User: The target is the SL1 protein from Lutzomyia longipalpis.

Target sequence: MNHLCFIIIALFFLVQQSLAEHPEEKCIRELARTDENCILHCTYSYYGFVDKNFRIAKKHVQKFKKILVTFDAVPKKEKKKLLEHIEACADSANADQPQTKDEKCTKINKYYRCVVDGKILPWNSYADAIIKFDKTLNV

Starting nanobody sequence: EVQLVESGGGLVQPGGSLRLSCVGSGRNLRPAYMGWYRQAPGQEPEFLARIYRSGSTDYADSVKGRFTISRDLAKSTVYLQMDYLKPEDTAVYYCNARFLTNLEPAWGQGTQVTVSS

This is the structural model for those sequences.
């Protein structure tokens, strides 16, 4: 095996190690001391619930819905109401036109607070589903 | 939600050791991290140590080599072993935990550590 092949294999292992890091661990390590308001955006971007440009596109809303349904965040008969609720929260968040990074992170935090409202989606039910989803991620 | 309670503080002489404990209670005790901060009067809180769910740890430079964070998942407890204590380590010590699903970390009420001869 030549020197170039060893270098490529070593770089692959280094990249693989970085990609295996849990999103909350990476987000916290990078942001907790300087930009705590932005940790949720970082985590949600990695989960696919929003993008890195703070957009909540249709595909991101569908991912969030899918994860909460897949991991049984609500009883089966409540799933339609939950899905409509998430759509409404996304529409409300997308009506904001934030300018600064702090305002954009706040938009994502408001989106979370809308979705996890204590009624249609109580915090414990949300938390249980997200914990189960997070366990399926590589690390 | 989660409640956190620190213990193990007290008065110790310079060069001494203390072990702080932080016991969590409540639902969903699977935090993304648990950590320790301290605050002296009139100052901002200072980060000391953090242990992630993976078991990885971070330390502030001011305490690296003297302080050790560890955990016992079965007891829902995080520890801070503090060795070679100095008078400048005098502060209220707080544990915290951040969960994947919360905007803000949960905080304990604090435990006083006083390093004095």
């Amino acid at each position: 095996m030549n020197h170039l092949c060893f270098i490529i294999i070593a770089l692959f292992f280094l990249v693989q190690q970085s990609l295996a890091e849990h999103p909350e661990e990476k987000c916290i390590r990078e942001l907790a001391r300087t930009d705590e308001n932005c940790i949720l955006h970082c985590t949600y971007s990695y989960y696919g619930f929003v993008d890195k440009n703070f957009r909540i596109a249709k595909k991101h809303v569908q991912k969030f819905k899918k994860i909460l349904v897949t991991f049984d965040a609500v009883p089966k008969k409540e799933k339609k109401k939950l899905l409509e609720h998430i759509e409404a929260c996304a529409d409300s968040a997308n009506a904001d036109q934030p300018q600064t990074k702090d305002e954009k992170c706040t938009k994502i935090n408001k989106y979370y607070r809308c979705v996890v409202d204590g009624k249609i989606l109580p915090w414990n039910s949300y938390a249980d589903a997200i914990i189960k989803f997070d366990k399926t991620l590589n690390v | 939600e989660v409640q956190l309670v620190e213990s193990g503080g007290g008065l110790v002489q310079p060069g001494g050791s203390l072990r702080l404990s932080c016991v969590g209670s409540g639902r969903n005790l699977r935090p993304a991290y648990m950590g320790w901060y301290r605050q002296a009067p009139g100052q901002e809180p200072e980060f000391l140590a953090r242990i992630y769910r993976s078991g990885s740890t971070d330390y502030a430079d001011s305490v690296k080599g003297r302080f050790t964070i560890s955990r016992d998942l079965a007891k829902s407890t995080v520890y801070l072993q503090m060795d070679y204590l100095k008078p400048e380590d005098t502060a209220v010590y707080y544990c915290n935990a951040r969960f994947l699903t919360n905007l803000e970390p949960a905080w304990g009420q604090g435990t006083q550590v006083t390093v004095s001869s």

Expert: All structures and binding effects here are computed predictions, not experimental measurements.

User: Numbering each chain sequentially, binder Arg53 in CDR2 forms salt bridges with target Glu24 and Asp134. What happens to predicted affinity with p.Arg53Val?

Expert: It rises, and this candidate becomes the reference. The binder shifts, Val53 rests against target Leu19 and Glu25, and binder Arg30 pairs with that glutamate. Other contacts come and go, so the gain may owe more to the new pose than to valine itself.

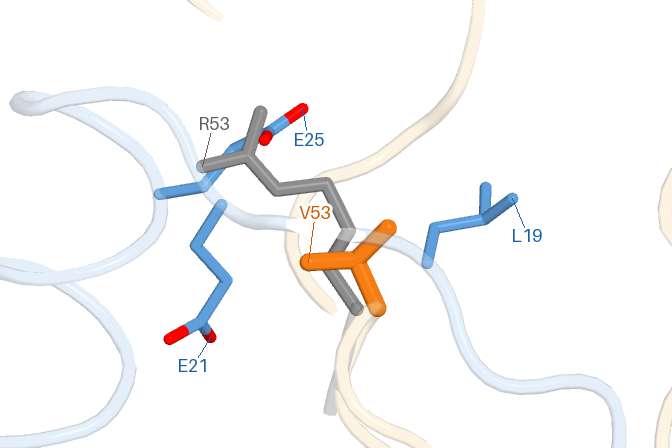
The p.Arg53Val site near target Leu19, Glu21 and Glu25, with the old binder overlaid on the new pose: old side chain gray, new orange, target residues blue. Throughout, dashed lines are the polar contacts of just the one model drawn; a bond that most other predictions lack is treated as absent in the text.

User: In CDR2, Tyr52 lies against target Arg29, and Ser54 against target Glu21. Is p.Tyr52Phe/p.Ser54Asn predicted to bind more strongly?

Expert: Yes, it appears to, and both changes enter the reference. Phe52 covers target Ile28, Arg29 and Ala32, while Asn54 only grazes the target. A nonpolar ring plausibly suits this helix face, though neither change is tested alone.

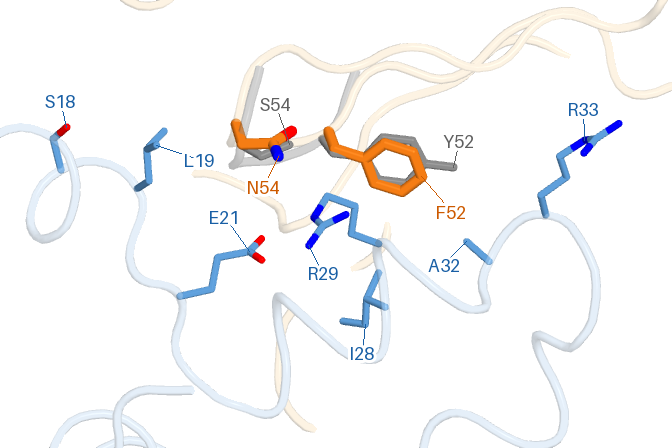
The p.Tyr52Phe/p.Ser54Asn sites with target Glu21, Ile28, Arg29 and Ala32.

User: Thr101 in CDR3 nestles among target Trp123, Tyr126, Ala127, Ile130 and Ile131, with backbone hydrogen bonds to target Glu24, Tyr112 and Trp123. Is p.Thr101Phe an upgrade or a downgrade?

Expert: A predicted downgrade. Phe101 keeps the backbone bonds but packs against only the two isoleucines. The ring is probably too bulky to sit where threonine does.

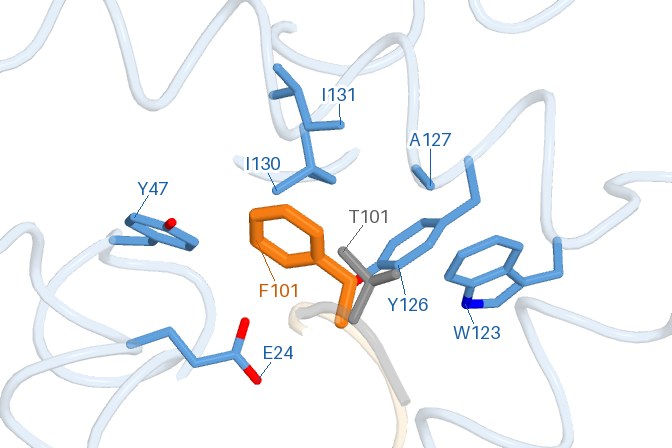
The p.Thr101Phe site with target Trp123, Tyr126, Ala127, Ile130 and Ile131.

User: What's the binding outcome of p.Thr101Leu, in that same pocket?

Expert: No meaningful shift is predicted, so threonine stays. Leu101 loses target Tyr126 and the bond to Tyr112, but retains the rest of the pocket. A medium aliphatic side chain seems to be tolerated.

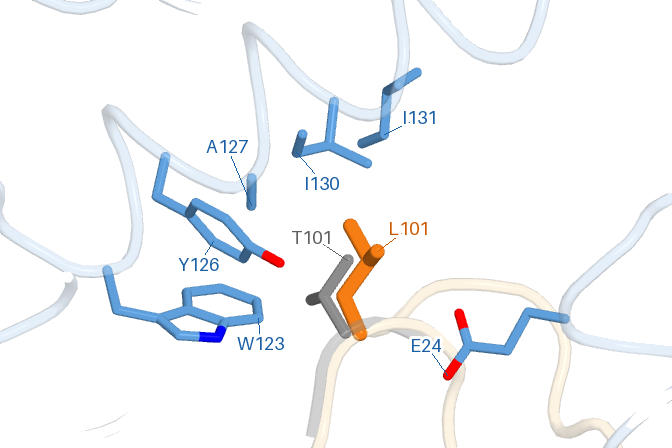
The p.Thr101Leu site with target Trp123, Ala127, Ile130 and Ile131.

User: Asp58 in CDR2 just brushes target Arg33, while Thr101 occupies its pocket. Does p.Asp58Ile/p.Thr101Ser improve binding?

Expert: No, predicted binding is much worse. Ile58 finds no lasting contact, and Ser101 no longer packs against target Trp123, Ile130 or Ile131. Losing threonine's methyl group may leave the pocket underfilled, but losing the acid near target Arg33 could also matter.

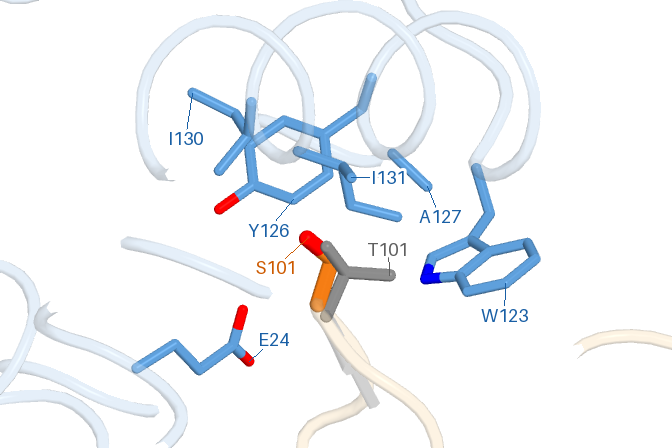
The p.Thr101Ser site with target Tyr126, Ala127, Ile130 and Ile131.

User: Ser56 in CDR2 grazes target Arg29, and Asn102 in CDR3 leans on target Trp123. Tell me what p.Ser56Tyr/p.Asn102Thr does to affinity.

Expert: It leaves predicted affinity about unchanged, and the reference stands. Tyr56 packs against the arginine, Thr102 keeps the tryptophan contact, and binder Asp58 pairs with target Arg33. Binder Arg30 also comes near target Lys135, where repulsion may offset the gains.

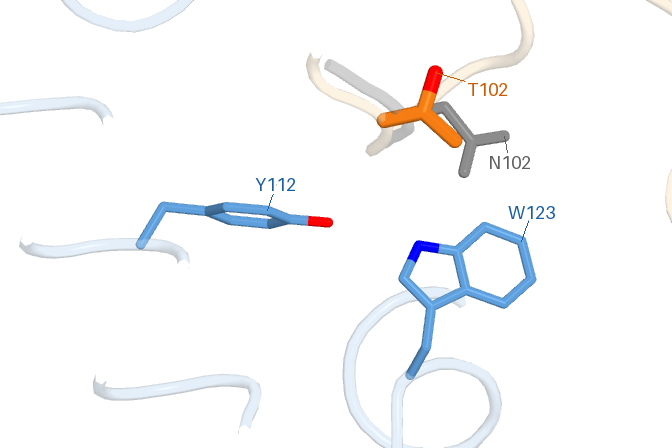
The p.Asn102Thr site with target Tyr112 and Trp123.

User: Phe99 in CDR3 hardly reaches target Glu24, and Thr101 sits in its largely nonpolar pocket. What happens to affinity with p.Phe99Met/p.Thr101Lys?

Expert: Predicted affinity falls. Met99 makes no stable contact, while Lys101 forms salt bridges with target Glu24 and Asp134 but leaves Tyr126. The bridges may not repay the cost of confining a charge there, or the loss of Phe99 may be responsible.

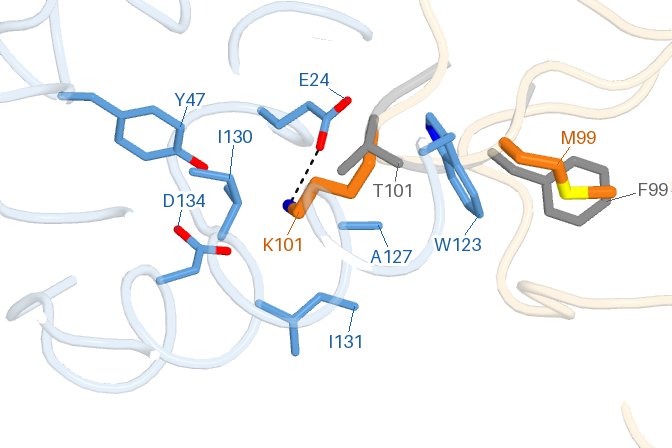
The p.Phe99Met/p.Thr101Lys sites with target Glu24, Trp123, Ile130 and Asp134.

User: Arg98 in CDR3 lies against target Ile28 and Ile39 and forms a salt bridge with Glu36. Is p.Arg98Asn predicted to bind more strongly?

Expert: No, it appears to bind far more weakly. No reliable pose emerges, so the new contacts are unknown. Short, neutral asparagine presumably replaces neither arginine's reach nor its charge.

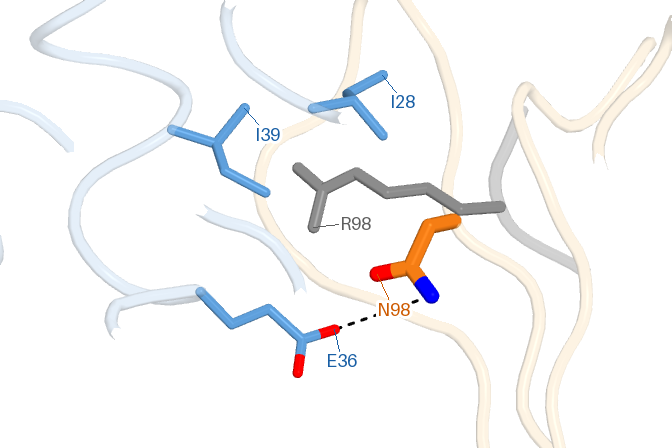
The p.Arg98Asn site with target Ile28, Glu36 and Ile39.

User: Tyr33 in CDR1 covers target Ile28 and Ala32 and hydrogen-bonds to Glu36, while binder Asp58 skims target Arg33. Is p.Tyr33Leu/p.Asp58Asn an upgrade or a downgrade?

Expert: A large predicted downgrade, with no dependable placement of the binder. Leucine lacks tyrosine's ring and hydroxyl, and asparagine lacks aspartate's charge. Either loss could contribute.

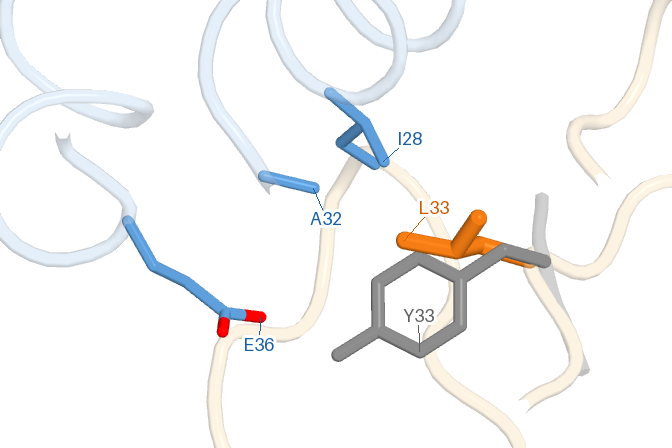
The p.Tyr33Leu site, overlaid on the reference pose, with target Ile28, Ala32 and Glu36.

User: Returning to binder Arg98, with its two isoleucine contacts and its bridge to target Glu36, what's the binding outcome of p.Arg98Tyr?

Expert: A steep predicted reduction, and the pose is uncertain. Large and small neutral replacements both fare badly, suggesting that this position needs a positive charge on a long, flexible chain.

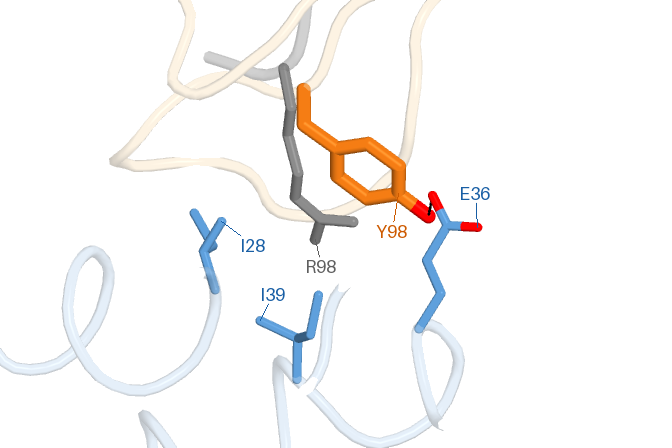
The p.Arg98Tyr site with target Ile28, Glu36 and Ile39.

User: Binder Asn54 makes only glancing contact with target Glu21 and Arg29. Does p.Asn54Gln improve binding?

Expert: No, it's roughly neutral in the predictions, so asparagine stays. The longer Gln54 hydrogen-bonds to target Glu21 and Glu25, but such bonds may do little more than replace bonds to water.

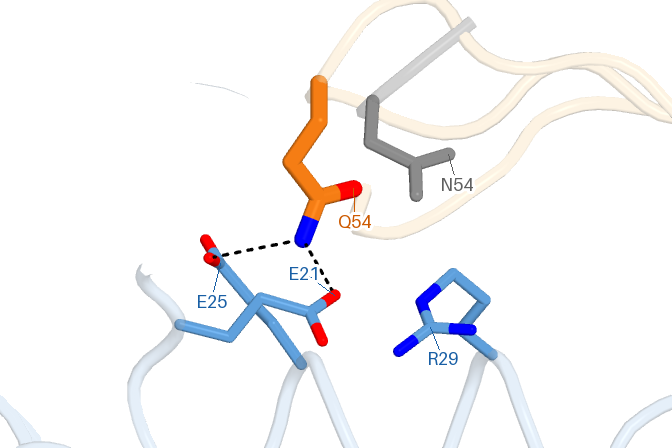
The p.Asn54Gln site with target Glu21, Glu25 and Arg29.

User: Binder Val53 now only grazes target Glu25. Tell me what p.Val53Arg does to affinity.

Expert: It raises predicted affinity, and this becomes the reference. Arg53 packs against target Glu25 and forms a salt bridge with it, while binder Asp58 and the backbone of Tyr59 engage target Arg33. The starting residue is back with a different partner, so its value seems to depend on the pose and on its neighbors Phe52 and Asn54.

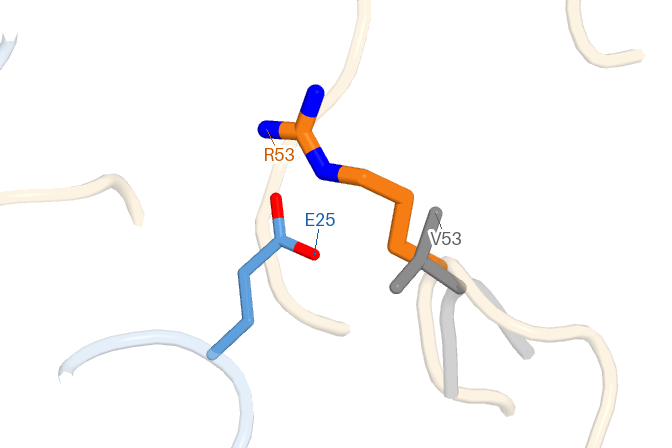
The p.Val53Arg site with target Glu25.

User: Leu100 in CDR3 rests against target Glu24 and Ile131. What happens to affinity with p.Leu100Pro?

Expert: Predicted affinity falls sharply, and no trustworthy pose is found. Proline shortens the side chain and constrains the backbone, which may disturb how neighboring Thr101 meets the target.

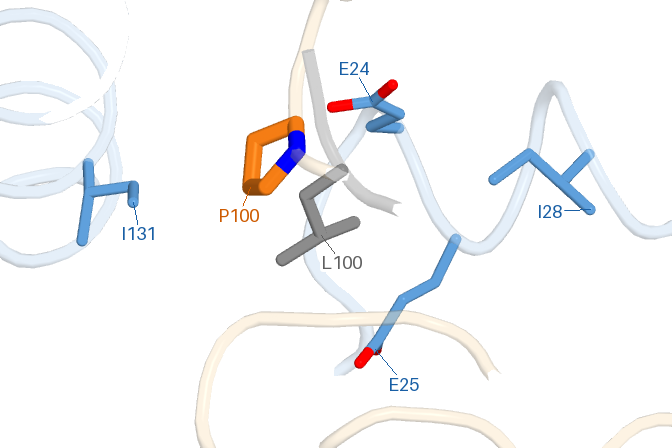
The p.Leu100Pro site with target Glu24, Ile28 and Ile131.

User: Binder Thr101 now packs against target Tyr126, Ala127, Ile130 and Ile131, and binder Asn102 lies against and hydrogen-bonds to target Trp123. Is p.Thr101Phe/p.Asn102Ile predicted to bind more strongly?

Expert: No, it appears to bind more weakly. Phe101 moves toward target Tyr47, Phe133 and Leu137, giving up the backbone bonds to Tyr112 and Trp123. Ile102 touches the tryptophan without a hydrogen bond. The ring again seems a poor fit, though both changes may contribute.

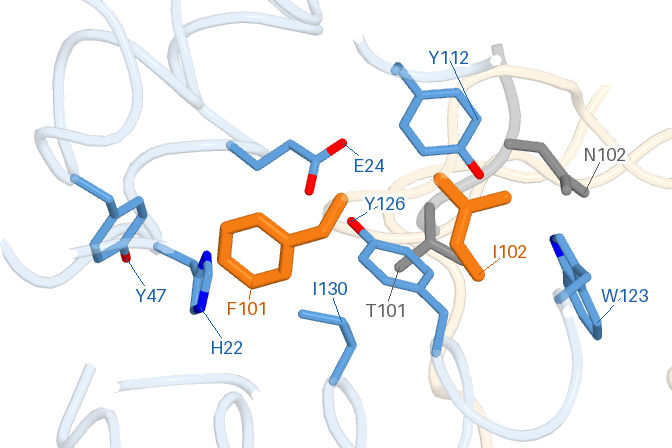
The p.Thr101Phe/p.Asn102Ile sites with target Tyr47, Tyr112, Trp123 and Ile130.

User: Arg50 in CDR2 lies against target Ala32. Is p.Arg50Ile an upgrade or a downgrade?

Expert: A large predicted downgrade. Ile50 has no persistent target contact, and binder Tyr33, Phe52 and Asp58 lose their packing against target Glu36, Ala32 and Arg33, respectively. Arginine may help position these neighbors.

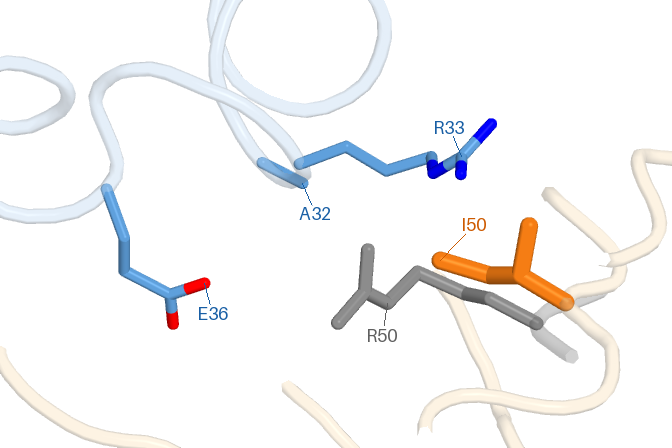
The p.Arg50Ile site with target Ala32, Arg33 and Glu36.

User: Binder Leu100 contacts target Glu24 and Ile131, beside Thr101 in its pocket. What's the binding outcome of p.Leu100Pro/p.Thr101Phe?

Expert: A large predicted reduction. The binder shifts, Pro100 makes only faint contact, and Phe101 reaches target Thr43 and Tyr47 while keeping just the backbone bond to Glu24. Binder Tyr33 also loses its bond to target Glu36. Each change is unfavorable alone, and together they seem to unseat the loop.

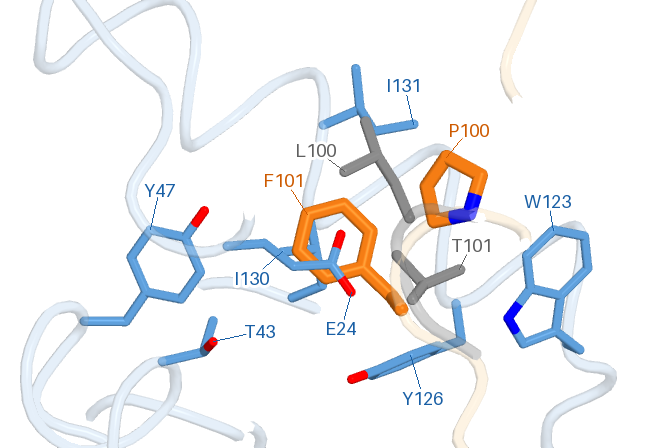
The p.Leu100Pro/p.Thr101Phe sites with target Glu24, Thr43, Tyr47 and Ile131.

User: Binder Arg50 touches target Ala32, and Leu103 in CDR3 sits among target Leu40, Asn109, Tyr112 and Arg113. Does p.Arg50His/p.Leu103Tyr improve binding?

Expert: No, predicted binding is worse. His50 keeps the alanine contact, but Tyr103 loses target Leu40, and binder Asp58 no longer packs against target Arg33. Tyrosine may fit less snugly, or histidine may support its neighbors less well.

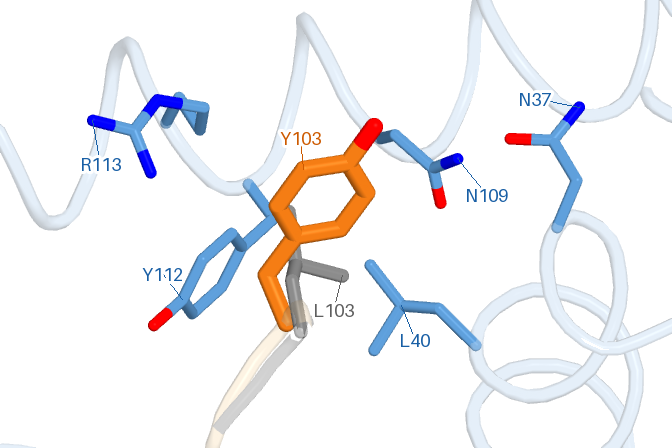
The p.Leu103Tyr site with target Leu40, Asn109, Tyr112 and Arg113.

User: Which design is best overall?

Expert: The reference obtained with p.Val53Arg, which is predicted to bind far better than the start, with a confidently modelled interface. Since position 53 reverts, its only net changes are p.Tyr52Phe/p.Ser54Asn.

Final sequence: EVQLVESGGGLVQPGGSLRLSCVGSGRNLRPAYMGWYRQAPGQEPEFLARIFRNGSTDYADSVKGRFTISRDLAKSTVYLQMDYLKPEDTAVYYCNARFLTNLEPAWGQGTQVTVSS

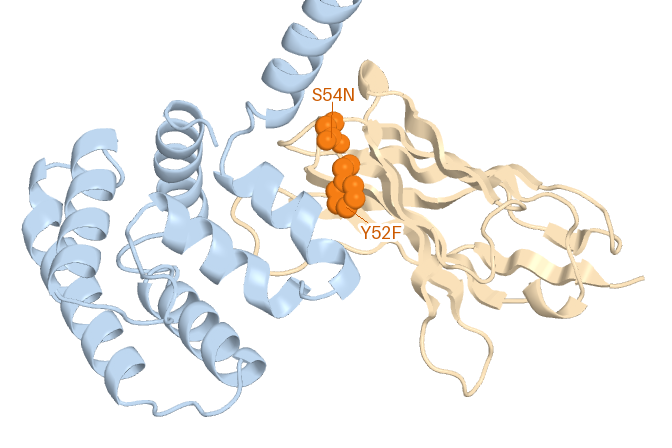
The final complex, with the target pale blue, the binder pale orange and side chains that differ from the start as orange spheres.

User: What does this target want from a binder?

Expert: The predictions favor nonpolar packing on its helices, flanked by matched charges. In CDR3, they favor Arg98 against target Glu36, Ile28 and Ile39, Leu100 against target Glu24 and Ile131, and a modestly sized residue at 101, threonine or leucine, that packs into the pocket and keeps backbone hydrogen bonds. Binder Asn102 and Leu103 extend that surface to target Trp123 and Leu40.

In CDR1 and CDR2, the best design places aromatic Tyr33 and Phe52 over target Ile28 and Ala32, with the long Arg50 alongside. Binder Arg53 pairs with target Glu25 in this pose, and binder Asp58 with target Arg33.

The predictions argue against asparagine or tyrosine at binder position 98, proline at 100, phenylalanine at 101 and isoleucine at 50. Serine or lysine at 101, tyrosine at 103 and replacements of Tyr33 or Asp58 are also suspect, though seen only in paired changes. Extra contacts at 54 and 56 bring no clear predicted gain.